User: The target is a DUF4279 domain-containing protein.

Target sequence: MGALEYSVATLRFFGDDLVPDEISALLSGSPTASRHKGQELKSKNGVVGIAKTGSWRLTATRREPEDLEAQIFEILDQLTQDLSMWAQLSSRYQPDLFCGIFMAKSNDGLALSAKAMLALGQRGISLGLDIYDPTS

Starting minibinder: MSEKEELIELFIKFAEEVQGDKYDAELFLSLIDGFAEALAESPEIDLEEIKKKLRKKLREKFIYAPSRITLAEAFDFIDKIIEKLEKEVN

In silico complex, binder last:
Amino acid sequence: MGALEYSVATLRFFGDDLVPDEISALLSGSPTASRHKGQELKSKNGVVGIAKTGSWRLTATRREPEDLEAQIFEILDQLTQDLSMWAQLSSRYQPDLFCGIFMAKSNDGLALSAKAMLALGQRGISLGLDIYDPTS
Amino acid sequence: MSEKEELIELFIKFAEEVQGDKYDAELFLSLIDGFAEALAESPEIDLEEIKKKLRKKLREKFIYAPSRITLAEAFDFIDKIIEKLEKEVN
């Protein structure tokens, strides 16, 4: 099989004072999920949970086989290209790209181009990898 | 109250306890829904089989990144919750 089975990637902003509609307006994009701090969430069983902080998340289409680079540009191409806006947002919220990397076997590899790394760096987006072997 | 309903109530209690200061509402509710679903799918109550079903359900829905909780950490929570349930029924 390929080097990696599949990948998932989510751009995330968190903050106690985060207003999701404000983030959407500044990024010129819509989240896949968002919360205000204190927002009630309900399970299908009627159990209530309370969001401890505000959040804004945009999840790329799952890629099977893995294609994290395609997911990076899928997300970023939906959002503002104005790097001054990104600088403003990243200084306040410290966004990250949280990535689930699912290995096809116990010794796999992943690569990102210089272009992808520059695109994340220019926007102040840190990269977080949560890597799973096939037995997990 | 049925045995399955009692187990769900205990699961809710232990799910909150086990997470402690790593509590995350979306993970908390997803664990509860996954457990209830796994119980409903099980003709007999076998906590080891239900644990396996819950892990599979959580892995298939890798959308629980509202904080820095990894899937490995979520699996550890599941294991601890099931261990607590096993002690209650024995």
């Amino acid at each position: 099989m390929g080097a990696l089975e599949y990948s998932v990637a989510t751009l995330r902003f968190f903050g106690d004072d985060l207003v999701p509609d404000e983030i959407s307006a500044l990024l010129s994009g819509s989240p896949t999920a968002s919360r205000h701090k204190g927002q009630e969430l309900k399970s299908k069983n009627g159990v209530v949970g309370i969001a401890k902080t505000g959040s804004w998340r945009l999840t790329a289409t799952r890629r099977e086989p893995e294609d994290l680079e395609a997911q990076i540009f899928e997300i970023l191409d939906q959002l503002t290209q104005d790097l001054s806006m990104w600088a403003q947002l990243s200084s306040r919220y410290q966004p990250d790209l949280f990535c689930g990397i699912f290995m096809a076997k116990s010794n796999d590899g992943l690569a990102l181009s210089a272009k992808a790394m520059l695109a994340l760096g220019q926007r102040g987006i840190s990269l977080g990898l949560d890597i799973y072997d096939p037995t997990s | 109250m049925s045995e399955k309903e009692e187990l769900i109530e205990l699961f809710i209690k232990f799910a909150e306890e086990v997470q402690g200061d790593k509590y995350d509402a979306e993970l908390f509710l997803s664990l509860i829904d996954g457990f209830a679903e796994a119980l409903a799918e099980s003709p007999e109550i076998d906590l080891e089989e239900i644990k396996k079903k819950l892990r599979k359900k959580l892995r298939e829905k890798f959308i629980y990144a509202p904080s820095r909780i990894t899937l490995a950490e979520a699996f550890d929570f599941i294991d601890k919750i099931i261990e607590k349930l096993e002690k209650e029924v024995n």

Advisor: All structures and binding effects here are computed predictions, not measurements.

User: The first step is P66->A/L71->Q. The binder's loop residue P66 grazes target R12, F14 and R57, while L71 in helix 4 rests on target Y132 and makes backbone hydrogen bonds to it and D130. Is binding impaired?

Advisor: No, predicted binding is enhanced, and this becomes the baseline. The A66 backbone bonds to target R35, which also gains a salt bridge with binder D24. Q71 loses the bond to Y132. Replacing proline frees a backbone NH, which may help, but neither substitution is tested alone.

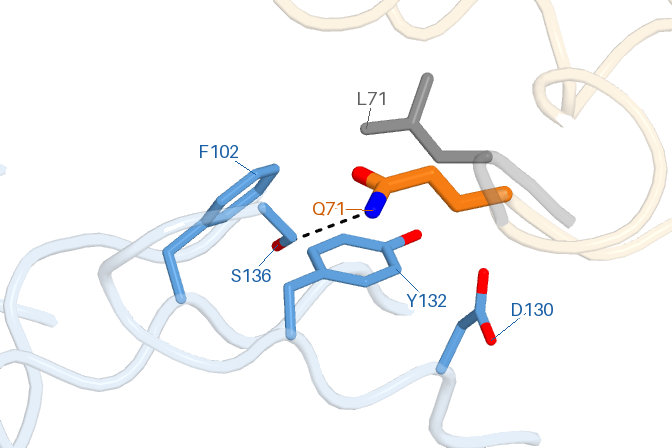
L71->Q, with the old side chain gray, the new one orange, and target F102, D130, Y132 and S136 blue. Each close-up shows one of several predicted models, with close polar atoms joined by dashes; the text counts only contacts that most of the models share.

User: Next is D24->L/L29->M. Loop residue D24 pairs with target R35 and bonds to the K52 backbone; L29 in helix 2 lies against target L41, K42, S43, V47 and G49. Is this predicted to strengthen or weaken binding?

Advisor: To weaken it greatly, so the baseline stays. The binder cannot be placed reliably, leaving the new contacts and the cause uncertain.

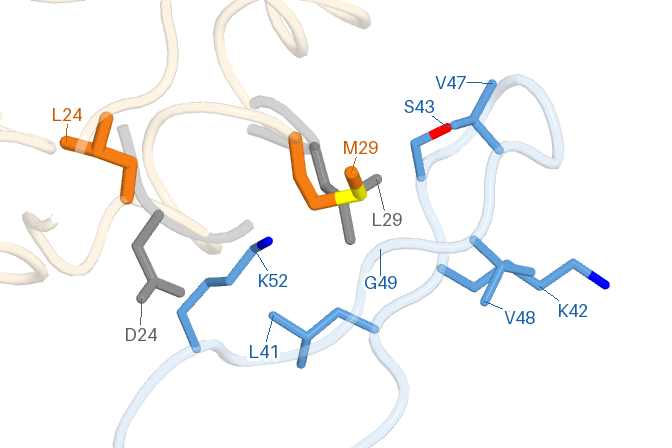
D24->L/L29->M with target L41, S43, V47 and K52.

User: In F28->G/Y64->E, helix 2's F28 touches target V47, and loop residue Y64 skims target R12, F98, D130 and Y132. What's the verdict?

Advisor: Unfavorable: weaker predicted binding. G28 has no lasting contact. E64 meets F98 and bonds to Y132, but sits near the negative D130. Charge repulsion or glycine loosening the helix could be responsible.

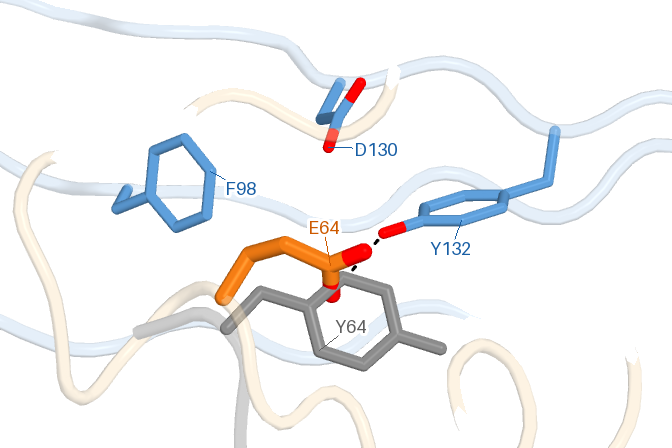
Y64->E with target F98, D130 and Y132.

User: What happens to affinity with E26->Q/I32->S in helix 2? E26 forms salt bridges with target R35 and R57 and touches L41; I32 leans on target V47.

Advisor: Predicted affinity falls. S32 still reaches V47, but Q26 keeps only a hydrogen bond to R35, and binder D24 loses its salt bridge too. These arginines probably favor an acidic partner.

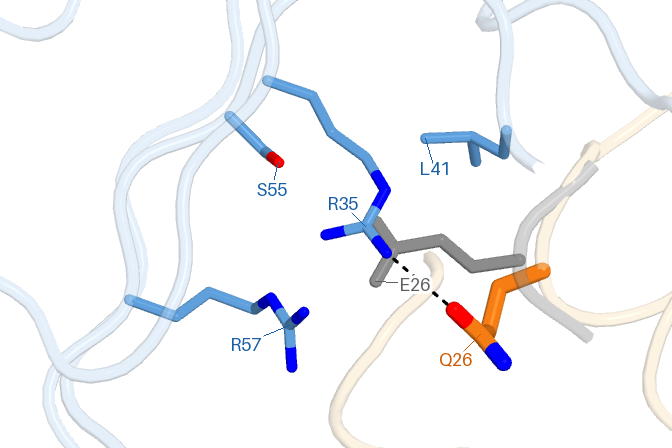
E26->Q with target R35, L41 and R57.

User: Loop residue S67 bonds through its backbone to target R12. Does S67->E impair binding?

Advisor: Yes, in the prediction. E67 keeps that bond, but binder D24, E26 and A66 each lose an interaction with target R35. The long side chain may shift the loop.

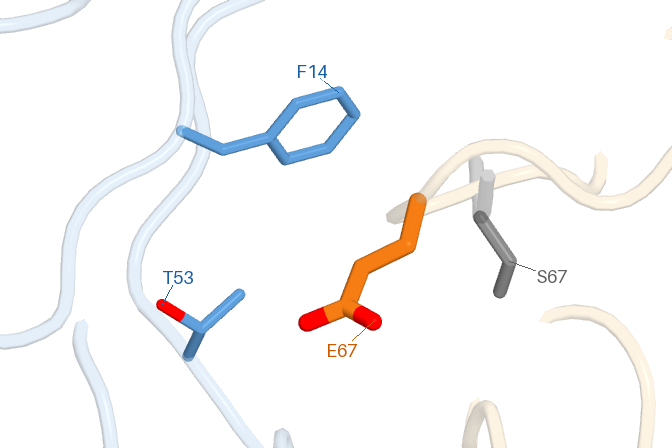
S67->E with target F14 and T53.

User: And S67->D, replacing the same serine bonded to R12: stronger or weaker?

Advisor: Predicted to be stronger, making it the new baseline. The R12 bond persists, and binder D24 settles against target A51 and K52 and bonds to the T53 backbone. Since glutamate does worse, length seems to matter beyond charge, though D67's own contacts don't explain the gain.

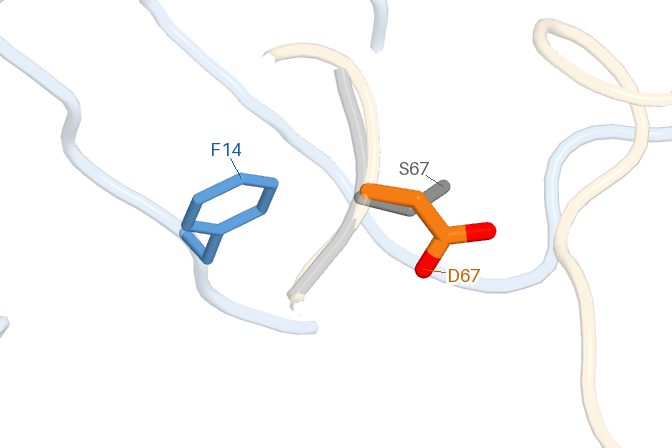
S67->D with target F14.

User: What's the verdict on A25->S/Y64->D? A25 in helix 2 sits against target G49 and I50; Y64 now contacts target F98 and hydrogen-bonds to Y132.

Advisor: Unfavorable: much weaker predicted binding. S25 adds a bond to the I50 backbone, and D64 trades the aromatic contacts for a backbone bond to target R57. Binder D24 loses target R35 and A51. The new bonds apparently cannot repay these losses, though either substitution could be at fault.

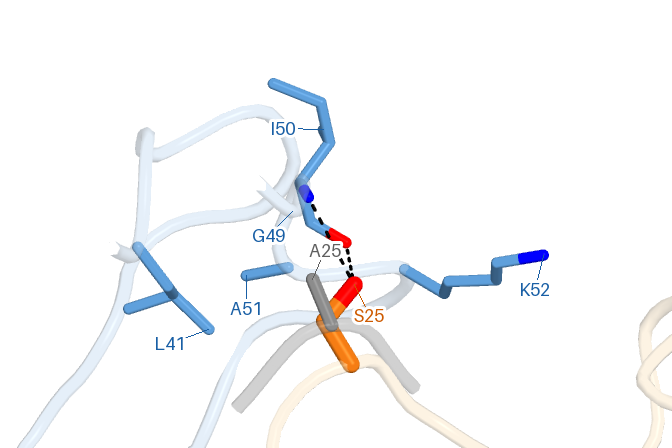
A25->S with target G49, I50 and A51.

User: D33 in helix 2 touches target S43 and K44 and bonds to the K44 backbone. What does D33->Y do to affinity?

Advisor: Computed affinity falls sharply, and no dependable binding geometry emerges. A bulky ring may not fit where the short acid meets this target loop, but there are no contacts to confirm that.

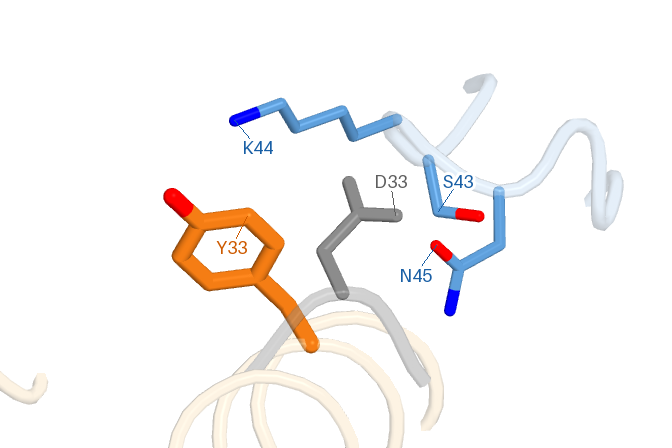
D33->Y with target S43, K44 and N45.

User: Is binding impaired by D24->Y/Y64->V? D24 engages target R35, A51, K52 and T53, and Y64 lies on target F98 and Y132.

Advisor: Yes, modelled binding is impaired. Y24 finds no stable partner, V64 only brushes the target, and binder A25 leaves target G49 and I50. Losing either the polar anchor or the aromatic packing could explain it.

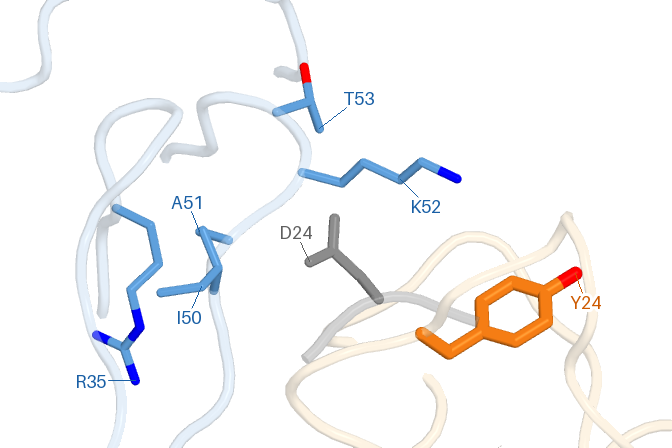
D24->Y with target R35, A51, K52 and T53.

User: Now R59->Q/Q71->L. R59 in helix 3 contacts target F102 and S136; Q71 touches target Y132 and makes a backbone bond to D130. Does binding strengthen or weaken?

Advisor: It is predicted to strengthen, and both substitutions join the baseline. Q59 keeps F102 and hydrogen-bonds to target Y6. The restored L71 nestles against F102 and Y132 and regains its backbone bond to Y132. Leucine plausibly suits this aromatic patch, but the credit cannot be divided.

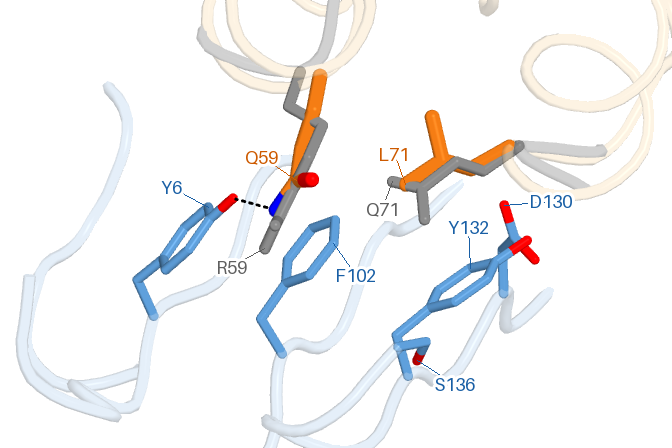
R59->Q/Q71->L with target Y6, F102, D130, Y132 and S136.

User: What's the verdict on F28->V/A72->G? F28 now only grazes target V47, and A72 in helix 4 makes a backbone bond to target Y132.

Advisor: Indifferent: no real predicted change, so the baseline stands. V28 makes no persistent contact, and G72 keeps the bond. Neither original side chain seems to contribute much.

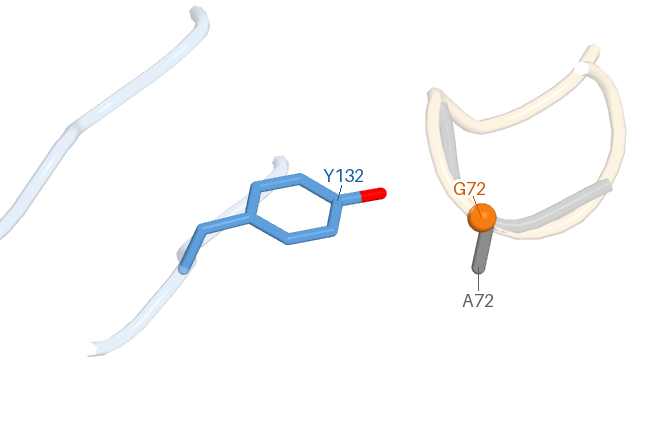
A72->G with target Y132.

User: What happens to affinity with E60->D/A72->G? E60 in helix 3 just reaches target R62, and A72 has its bond to Y132.

Advisor: Predicted affinity holds steady, and neither is kept. D60 skims target Y6 and R62, G72 loses regular contact, and binder D21 loses a salt bridge to target K52. These interactions appear dispensable here.

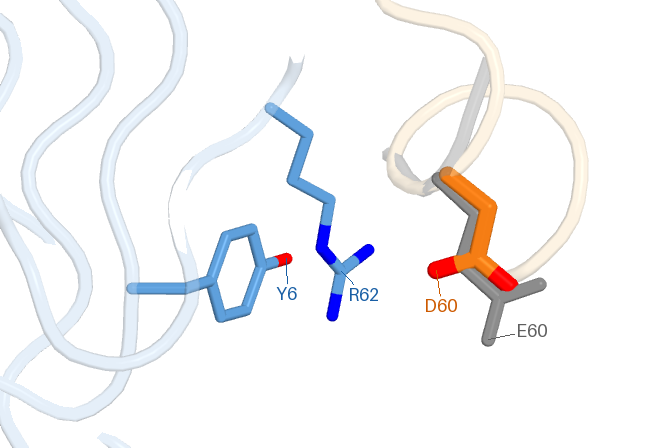
E60->D with target Y6 and R62.

User: The A66 backbone bonds to target R35. Is binding impaired by A66->N?

Advisor: Yes, severely, according to the prediction. N66 loses that bond and only brushes target R12 and R57, while binder D21 and Y23 lose their bonds to target K52. The larger side chain probably unseats the loop.

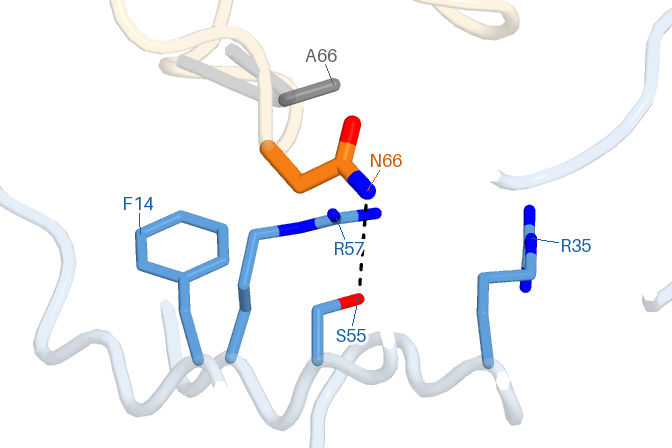
A66->N with target F14, R35 and R57.

User: D24 has a salt bridge to target R35, touches A51 and bonds to the K52 and T53 backbone. Is D24->E predicted to strengthen or weaken binding?

Advisor: Neither; predicted binding stays about the same, and D24 remains. E24 keeps the backbone bonds without the salt bridge, suggesting that those bonds matter more.

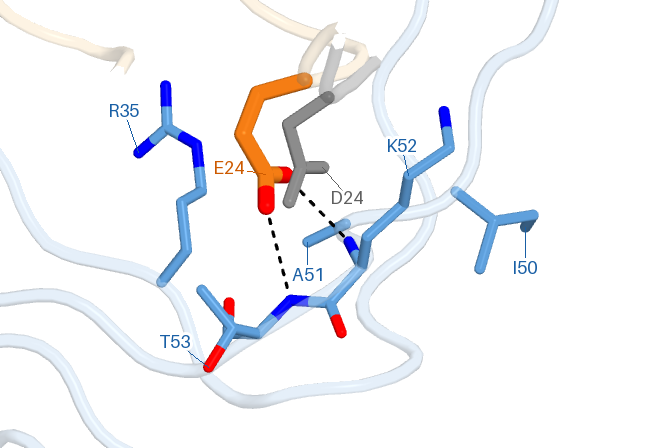
D24->E with target R35, K52 and T53.

User: What's the verdict on A65->E/A72->D? Loop residue A65 touches target F98 and makes a backbone bond to R12; A72 bonds to target Y132.

Advisor: Unfavorable: weaker computed binding. E65 adds contact with target T10 and a salt bridge to R57, but D72 loses its bond and binder D21 lets go of target K52. The cost may come from crowding at 65 or charge at 72.

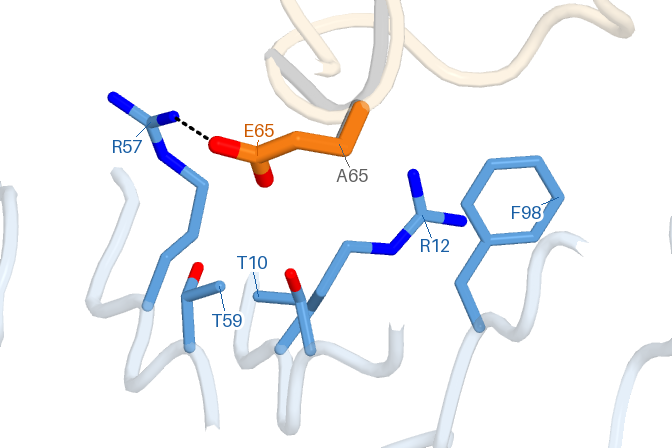
A65->E with target T10, R12, R57 and F98.

User: How does affinity respond to A66->Q/L71->Y? A66 bonds to target R35; L71 lies on target F102 and Y132, with backbone bonds to D130 and Y132.

Advisor: Predicted affinity drops steeply. Q66 bonds to the target's K52 and T53 backbone instead of R35, and Y71 loses F102 and the Y132 bond. Either replacement may be too large for its site.

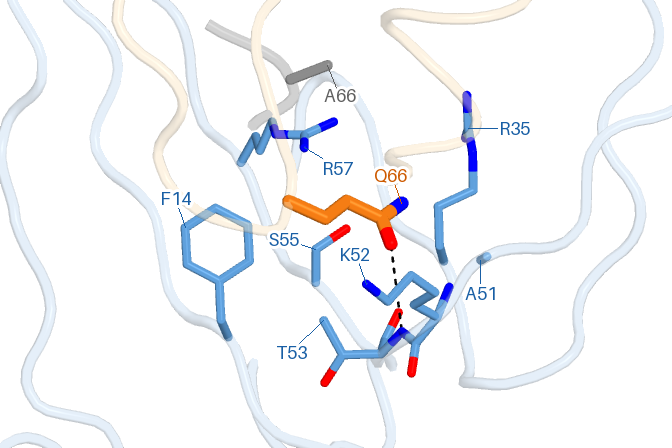
A66->Q, with the old binder laid onto the new pose, beside target R35, K52 and T53.

User: A25 rests on target G49 and I50. Does A25->V impair binding?

Advisor: Yes, predicted binding is far weaker. V25 additionally touches target L41 and A51, but binder D21 and Y23 lose their bonds to target K52. The branched side chain likely wedges the helix away from its close fit to the strand.

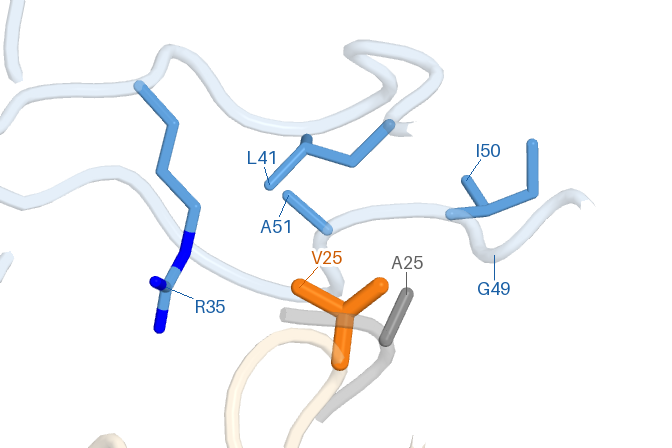
A25->V with target L41, G49, I50 and A51.

User: Does L29->Y/L71->N strengthen or weaken binding? L29 covers target L41, K42, S43 and V47, and L71 covers target F102 and Y132.

Advisor: It is predicted to weaken it greatly. Y29 adds bonds to the target's V48 and G49 backbone, but N71 loses F102 and its own backbone bonds, though it still engages Y132. Leucine's nonpolar shape probably fits better at one or both sites.

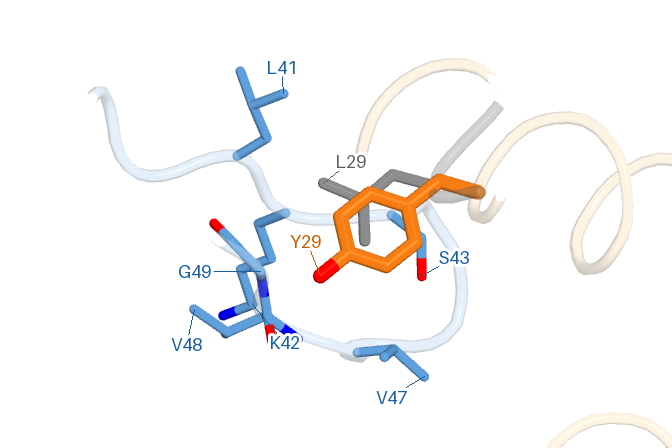
L29->Y with target L41, S43, V47, V48 and G49.

User: What's the verdict on I8->H/Q59->M? I8 in helix 1 grazes target N45; Q59 bonds to target Y6 and touches F102.

Advisor: Indifferent: predicted binding hardly changes, and the baseline stays. H8 remains peripheral. M59 keeps F102 and exchanges the Y6 bond for packing against target Y132, perhaps an even trade.

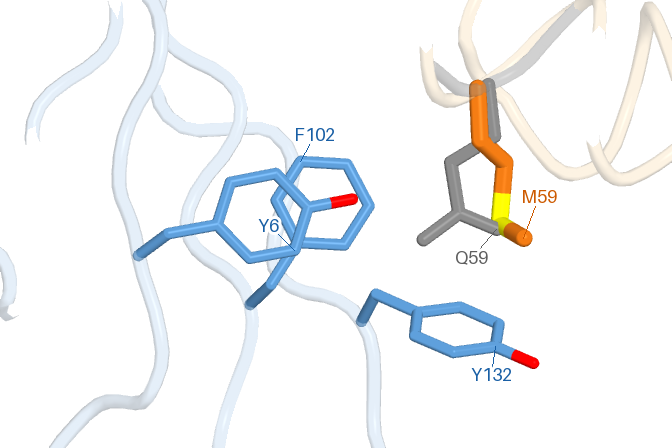
Q59->M with target Y6, F102 and Y132.

User: Which design is best overall?

Advisor: The one carrying R59->Q/P66->A/S67->D, with L71 restored. It is predicted to bind far better than the start, with a confidently modelled interface.

Final sequence: MSEKEELIELFIKFAEEVQGDKYDAELFLSLIDGFAEALAESPEIDLEEIKKKLRKKLQEKFIYAADRITLAEAFDFIDKIIEKLEKEVN

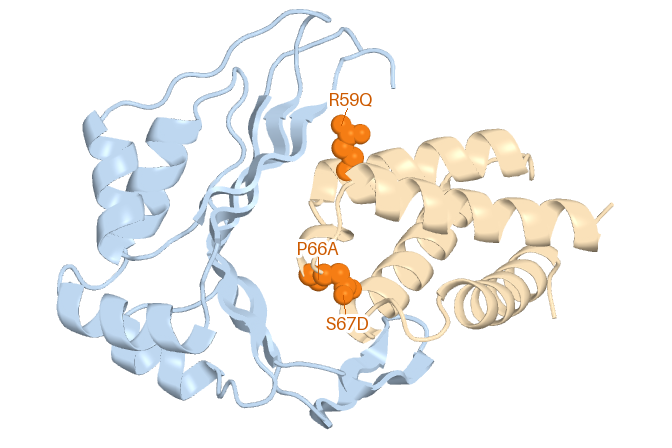
The final complex, with the target pale blue, the binder pale orange and side chains that differ from the start as orange spheres.

User: What does this target want from a binder?

Advisor: The predictions favor acids facing its basic residues and exposed backbone: aspartate or glutamate at binder position 24 for target K52 and T53, E26 for target R35 and R57, and D33 for target K44. They favor small residues where the fit looks tight, namely binder A25 and A66, and aspartate over serine or glutamate at 67.

Nonpolar packing comes from binder L29 on target L41 and V47, F62 and Y64 on target F98, and L71 on target F102 and Y132, though F62 is never varied and the others change only in pairs. Binder position 59 appears to accept glutamine or methionine, and 8 and 60 look tolerant.

The predictions argue against enlarging A25 or A66, putting tyrosine at 33 and, less certainly, placing large uncharged residues at 24 or acids at 64. Extra local contacts tend not to help when the surrounding backbone hydrogen bonds are lost.